# Side-chain replacements in a minibinder against a Verrucomicrobiota acyltransferase

The target is an acyltransferase from Verrucomicrobiota.

Target sequence: MGENGRCIIGDFTLLNGALIMAEEKIEIGSYCLVSWGVGMADSDFHPLEPAQRLIDAQALAPYFKDRPPRPKLKTAPVKIGNNVWIGMNAVILKGVAIGDNSIVAAGAVVTKSIPANTIVAGNPAGVVKTF

Starting binder: FEIEWKNGDYELRIFLDPKDPTAKVEVSPTDLDVKVPVKVTSFTVGNQTYILLEVELTINGVVNRVRFLVEVDSN

A model of the two together, with the target as the first chain:
């Protein structure tokens, strides 16, 4: 439940234009550069299992009579280290940790944690270079 | 829902109470004249209530605008 979610942002981090959905916990370190259009979420938006996703569609549908309650969504916290540069329109998915000094290229979709001192790009994001 | 945002000489904390969808903004230390505009919008999609927080924080003349989307269970 997002009511108990937390977002923690360290010193001197720039977040101009980001969208953050913290259902559980999203932490962003100090001296990060988070570009516009970046999205971060620590939860799935809808269930992966098809029958549960149908229930969720009914719960959210316009004009649906007797809507069922929404299925519970999975969460996993996101942690961004220090001095991380996240390029415009990148997406950070649940459970991802990004190590210090790393760079996420513009438009990348980060599905797995990234070690420190690493540049990733693409969808799904893969390593381009290490420092 | 809580946001904690450090900025060297001060710390910003923003609280959202789902029962009163307005943002409470705290700046520490309290003797600083720091204004942090927060716009709060509530809307629903089917059974899901959302609260959008739009936070504007100016750091050394640079404006940072960030949006937080909070999912709130409605009874």
């Amino acid at each position: 439940m997002g009511e108990n979610g937390r977002c923690i942002i360290g010193d001197f981090t720039l977040l101009n234009g980001a969208l953050i959905m913290a259902e559980e916990k999203i932490e962003i370190g100090s001296y990060c550069l988070v570009s516009w259009g970046v999205g971060m979420a620590d939860s799935d938006f809808h269930p992966l299992e098809p029958a549960q996703r149908l229930i969720d569609a009914q719960a959210l549908a316009p004009y649906f009579k007797d809507r069922p309650p929404r299925p519970k969504l999975k969460t996993a916290p996101v942690k961004i280290g220090n001095n991380v540069w996240i390029g415009m329109n990148a997406v950070i998915l649940k459970g991802v940790a990004i190590g210090d000094n790393s760079i996420v290229a513009a438009g990348a979709v980060v599905t797995k944690s990234i070690p420190a001192n690493t540049i990733v790009a693409g969808n799904p994001a893969g390593v381009v270079k290490t420092f | 829902f809580e946001i904690e945002w450090k900025n060297g000489d001060y710390e910003l904390r923003i609280f959202l109470d789902p029962k009163d969808p307005t943002a409470k903004v705290e700046v520490s230390p309290t003797d600083l004249d720091v204004k942090v505009p927060v716009k709060v919008t509530s809307f629903t999609v089917g059974n899901q209530t959302y609260i959008l927080l739009e936070v504007e924080l100016t750091i050394n003349g640079v404006v940072n605008r960030v949006r937080f989307l909070v999912e709130v269970d409605s009874n």

All structures and binding outcomes here are computed predictions, not measurements.

## 1. V45S, Q48D, V62M and D73L

If the binder is given V45S, Q48D, V62M and D73L, it will likely bind the target worse than the starting design, which is the first reference. Binder Q48 hydrogen-bonds to target R70 and lies against it, whereas the shorter D48 only grazes it. Binder L73 gives up the packing of D73 against target M1, and positions 45 and 62 remain marginal. The unchanged binder N47 also loses its hold on target A59 and P68. Loosening around this loop may explain the loss, although no replacement is isolated. The reference stays.

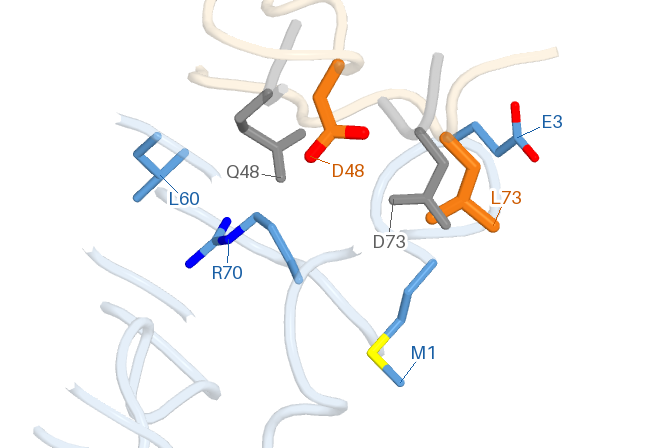
D73L and Q48D near target M1, E3, L60 and R70, with old side chains in gray, new ones in orange and target residues in blue. These views use one predicted model apiece and draw its polar contacts as dashes; some don't hold up in repeat predictions, and the text doesn't count them.

## 2. I3V, P21G, V63T and D73P

With I3V, P21G, V63T and D73P, the binder is predicted to bind about as strongly as the reference. Binder positions 3 and 63 touch the target lightly before and after, and position 21 makes no lasting contact. Binder P73 rests against target E3, where D73 rests against target M1. These peripheral changes appear to be tolerated, and the variant is not adopted.

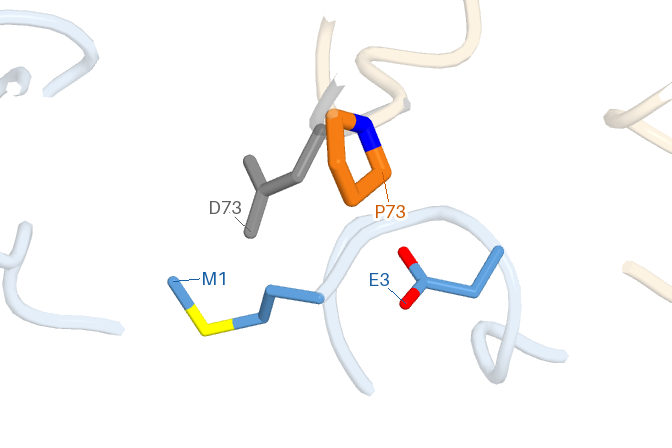
D73P with target M1 and E3.

## 3. W5Y, K6H, V70N and E71L

Carrying W5Y, K6H, V70N and E71L, the binder is expected to bind far worse than the reference. In the reference, binder W5 covers target I9 and L15, and binder K6 pairs with the backbone of target I9. Binder V70 meets target G2, while binder E71 forms a salt bridge with target R70. The variant cannot be placed reliably on the target, so its contacts are unknown. Altering both interface strands at once may remove too much support, and the reference is retained.

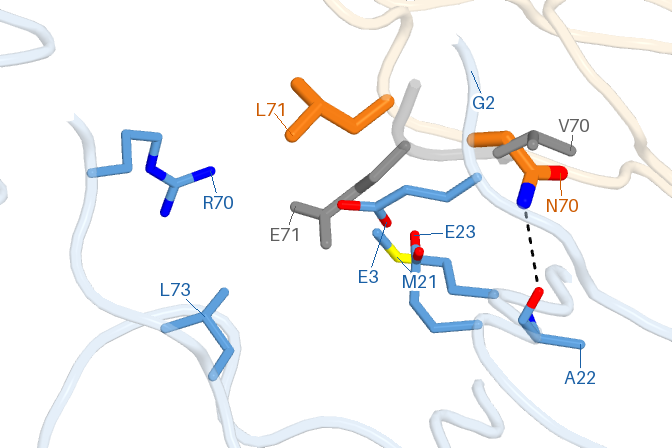
E71L and V70N with target G2, E3, M21, E23 and R70.

## 4. N47Q, Q48L, L69T and D73A

The binding prediction for N47Q, Q48L, L69T and D73A is a large loss. Binder L69 bonds to the backbone of target I20 and packs against target M21, but the small, polar T69 only brushes them. Binder L48 exchanges the hydrogen bond to target R70 for contact with target L60, binder Q47 engages target P62 and R67, and binder A73 falls out of contact. Weaker strand pairing is a plausible contributor. None of these replacements is kept.

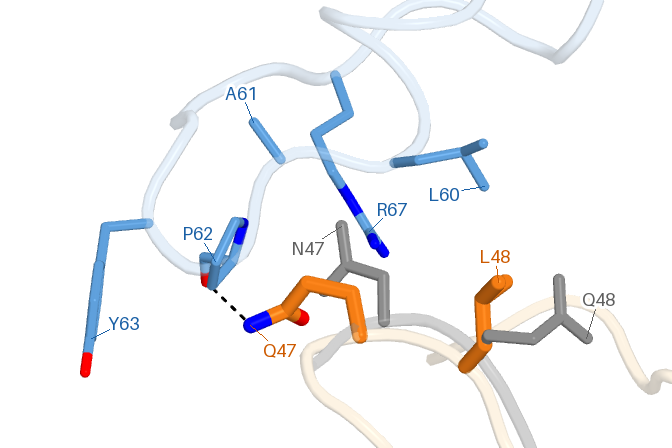
N47Q and Q48L with target L60, P62 and R67, the old binder superimposed on the new pose.

## 5. N64S

If the binder is given N64S, it will likely bind much as before. Binder N64 lies against target L14 and hydrogen-bonds to the backbone of target L15, while the shorter serine hardly reaches either. A new backbone hydrogen bond between binder R65 and target L15 may compensate. The reference keeps N64.

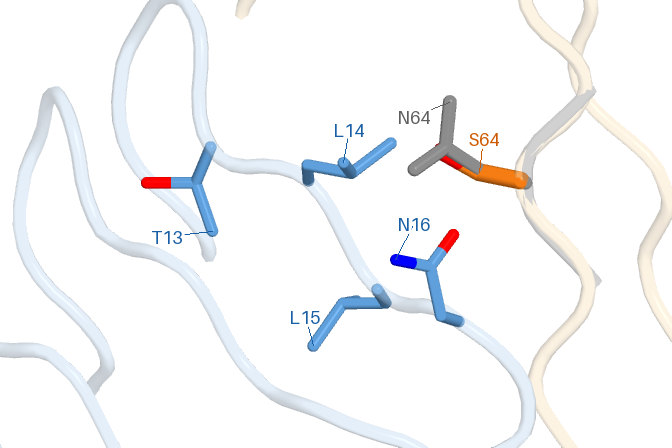
N64S with target T13, L14, L15 and N16.

## 6. N7Y

If the binder is edited by N7Y, it is predicted to bind more strongly. Binder N7 makes a backbone hydrogen bond to target D11, whereas Y7 packs against target F12. Backbone bonds also form from binder G46 to target L60 and from binder R65 to target L15, while binder K6 loses its packing against target G10 and D11. The R65 bond appears without benefit in variants 2 and 5, so the burial of one aromatic ring against another is a likelier explanation. This variant becomes the reference.

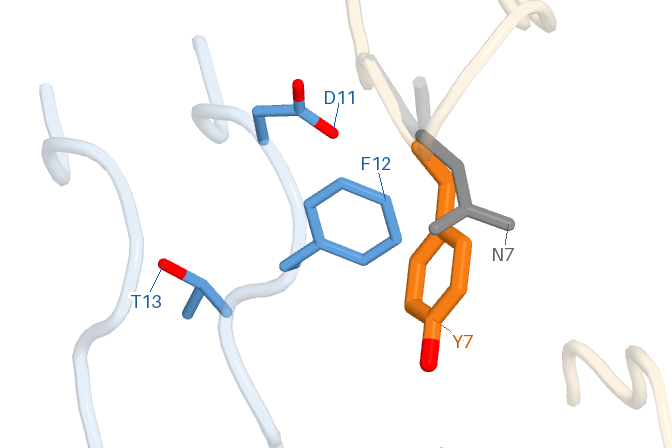
N7Y with target D11, F12 and T13.

## 7. G8V

Carrying G8V, the binder is modelled as binding far worse than the reference. Binder V8 keeps the backbone bond to target D11 but takes the place of binder Y7 against target F12. Valine may be a poor substitute for the ring, and its branched side chain may also resist a loop conformation that glycine allows. G8 is retained.

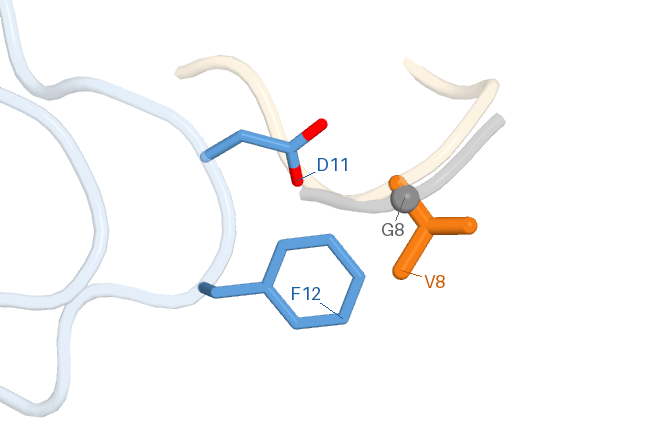
G8V with target D11 and F12.

## 8. V66Y

The computed effect of V66Y on binding is a large loss. Binder V66 fits among target L15, A18 and I20, but tyrosine keeps only the L15 contact. Binder N64 and R65 lose their hydrogen bonds to target L15, and binder Y7 leaves target F12. New packing by binder K6 and Q48 does not make up for this. The hydrophobic site appears too tight for an aromatic ring, and V66 stays.

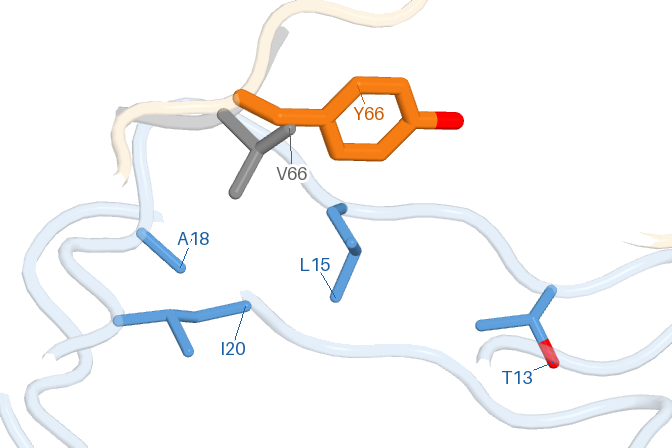
V66Y with target T13, L15, A18 and I20.

## 9. I3V, N47W, R67K and E71R

Given I3V, N47W, R67K and E71R, the binder will likely bind the target better. Binder W47 gives up asparagine's bonds to target A59 and P68, but spreads across target L60, P62 and R67 and hydrogen-bonds to the backbone of target A61. Binder R71 turns a repulsion with target E23 into a salt bridge, while the former salt bridge with target R70 becomes a meeting of like charges.

Binder K67 preserves the backbone pairing with target A18 and I20 and adds contact with target L19, and binder V3 remains marginal. Elsewhere, binder Y50 gains contact with target M21, while binder F1, G46 and Q48 give up some contacts. Broader loop coverage and the new charge pairing are plausible contributors, but their shares cannot be separated. All four replacements join N7Y in the new reference.

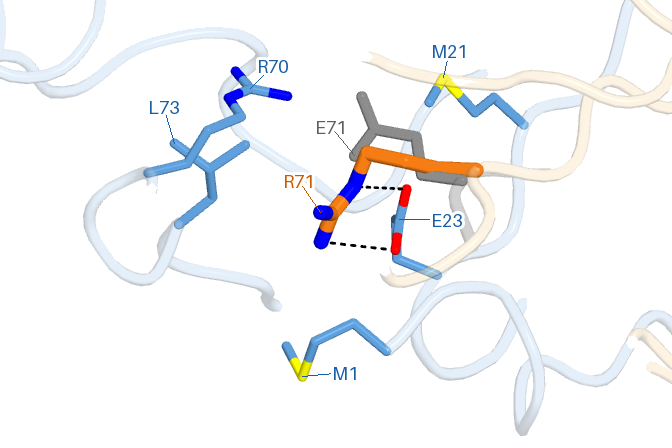
E71R with target M1, M21, E23, R70 and L73.

## 10. Y50W, L52F, V66F and K67Y

With Y50W, L52F, V66F and K67Y, the binder is expected to bind far less strongly. Binder W50 and F52 make much the same contacts as their predecessors, and binder Y67 keeps its backbone pairing while also reaching target G17. Binder F66, however, loses target I20. As in variant 8, binder Y7 leaves target F12 and binder R65 loses its bond to target L15. The resemblance suggests crowding at position 66, though the other replacements may contribute. The reference is unchanged.

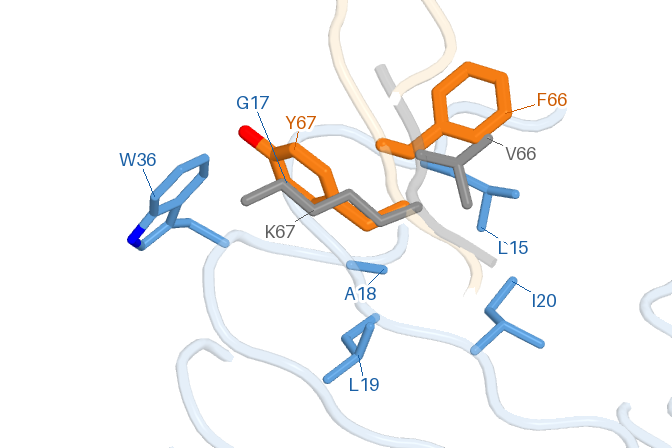
K67Y and V66F with target L15, G17, A18, L19 and I20.

## 11. P18L

Carrying P18L, the binder is predicted to bind like the reference. Proline and leucine both rest against target E3, suggesting that this loop position accepts either. Binder F1, E4 and R71 gain contacts and binder Y50 loses target M21, with no clear net effect. P18 is kept.

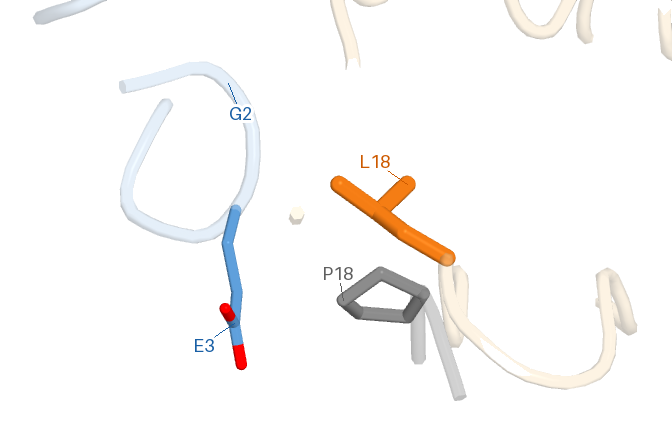
P18L with target G2 and E3.

## 12. R71H

The binding prediction for R71H is a loss. Binder H71 hydrogen-bonds to target E23 and R70 and pairs with the backbone of target G2. It lacks arginine's salt bridge with target E23, however, and neither it nor binder Y50 packs against target M21. A long, positive side chain seems to suit this site better than the shorter, mostly neutral histidine. R71 stays.

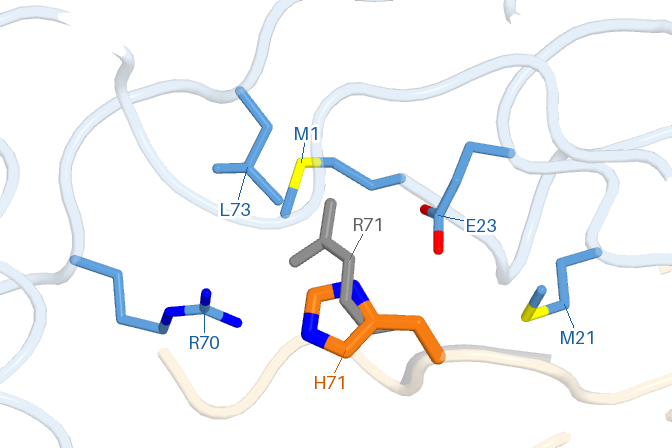
R71H with target M1, M21, E23, R70 and L73.

## 13. Q48W

If the binder is given Q48W, it will likely bind the target worse. Binder W48 exchanges the hydrogen bond to target R70 for packing against target L60 and R70. Its neighbour W47 loses target L60, A61 and P62, which suggests that the two tryptophans compete for one surface. Added contacts with target M1 and G2 do not offset this, and Q48 is retained.

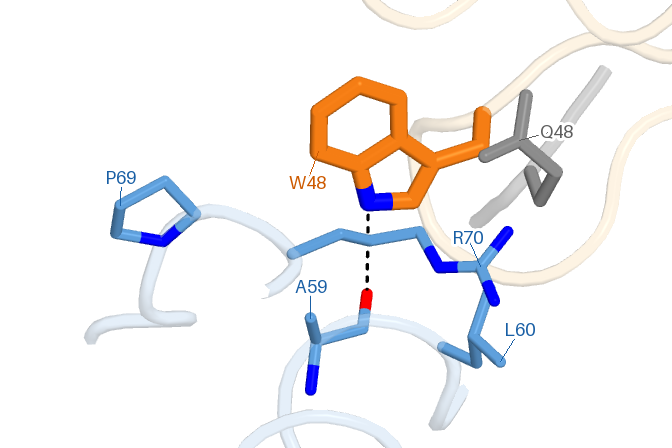
Q48W with target A59, L60, P69 and R70.

## 14. E2S

If the binder is edited by E2S, it is predicted to bind less strongly. Binder S2 makes the same backbone bonds to target G5 and C7 as E2. Farther away, binder Y7 and Y50 lose target F12 and M21 respectively, while binder K6, W47 and V66 gain contacts. The local contacts do not explain the result. The reference keeps E2.

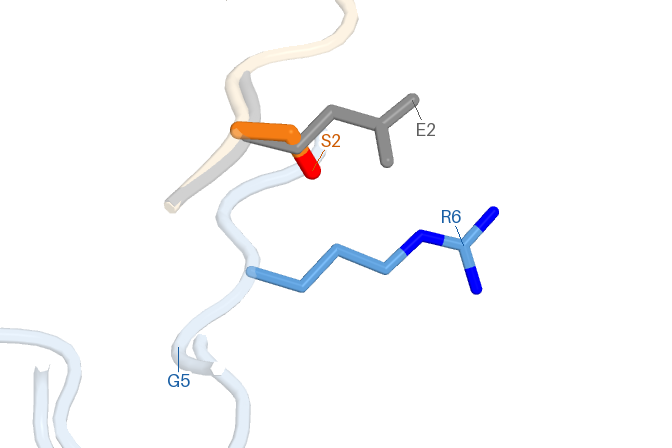
E2S with target G5 and R6.

## 15. Q48D, K67L, R71H and D73S

Carrying Q48D, K67L, R71H and D73S, the binder is expected to bind worse than the reference. Binder D48 forms a salt bridge with target R70, but binder W47 again loses target L60, A61 and P62. Binder L67 reproduces the contacts of lysine. Binder H71 lacks the salt bridge with target E23, and binder S73 drops the hydrogen bonds to target M1 and E3. R71H is unfavourable alone and may account for part of the loss. The variant is not adopted.

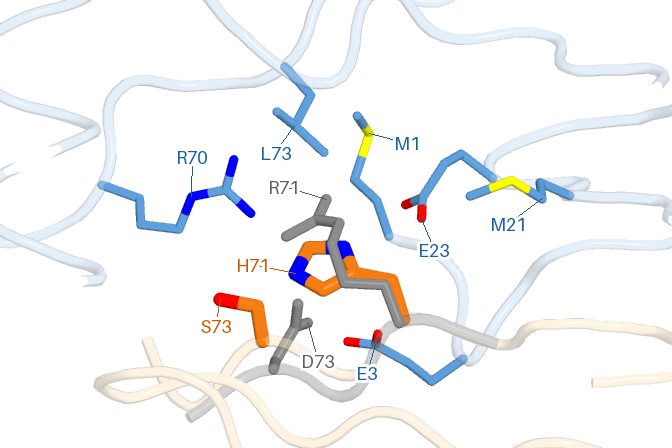
R71H and D73S with target M1, E3, M21, E23 and R70.

## 16. E2N

The computed effect of E2N on binding is essentially no change. The backbone bonds to target G5 and C7 persist, and binder V70 gains contact with target G2. Since asparagine is tolerated, loss of negative charge alone is unlikely to explain the serine result. The reference stays.

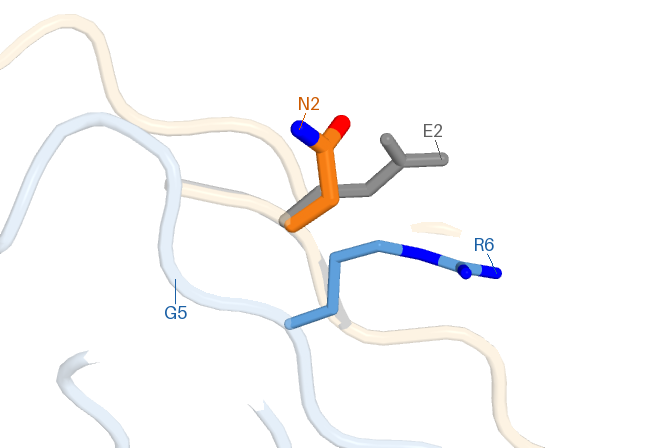
E2N with target G5 and R6.

## The best design and what the target favours

The best design is variant 9, which carries I3V, N7Y, N47W, R67K and E71R. It is predicted to bind far better than the starting binder, and its interface is modelled with confidence.

Final binder: FEVEWKYGDYELRIFLDPKDPTAKVEVSPTDLDVKVPVKVTSFTVGWQTYILLEVELTINGVVNRVKFLVRVDSN

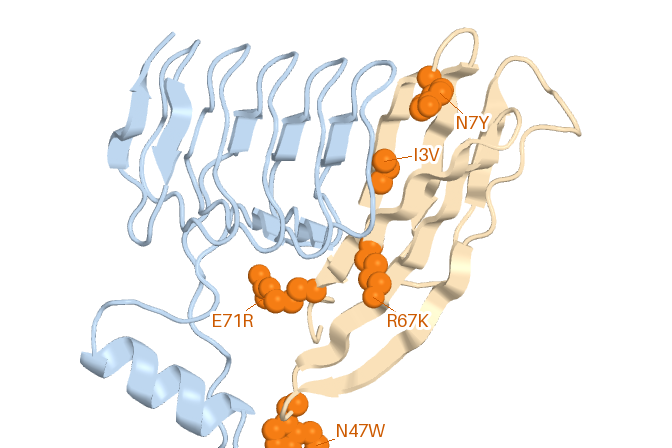
The final complex, with the target in pale blue, the binder in pale orange and side chains that differ from the start as orange spheres.

The predictions favour a binder that pairs two strands with the target backbone: binder residues 1 to 6 along target E3 to I9, and binder residues 65 to 69 along target L15 to I20. Hydrophobic binder side chains at W5, V66, F68 and L69 cover target C7, I9, L15, I20 and M21, and binder E4 pairs with target R6.

Around this core, the predictions favour an aromatic residue at binder position 7 against target F12, followed by glycine at position 8. They also favour arginine over histidine at binder position 71, beside target E23 and M21. Tryptophan at binder position 47 appears to suit the surface around target L60 and P62, with glutamine at binder position 48 bonding to target R70, although the tryptophan is never tested alone.

The changes to avoid, on these predictions, are aromatic rings at binder position 66, where compact valine fits, as well as valine at 8, tryptophan at 48 and serine at 2. Added bulk seems to help where it reaches free target surface, and to hurt where it displaces a useful neighbour or disturbs strand pairing.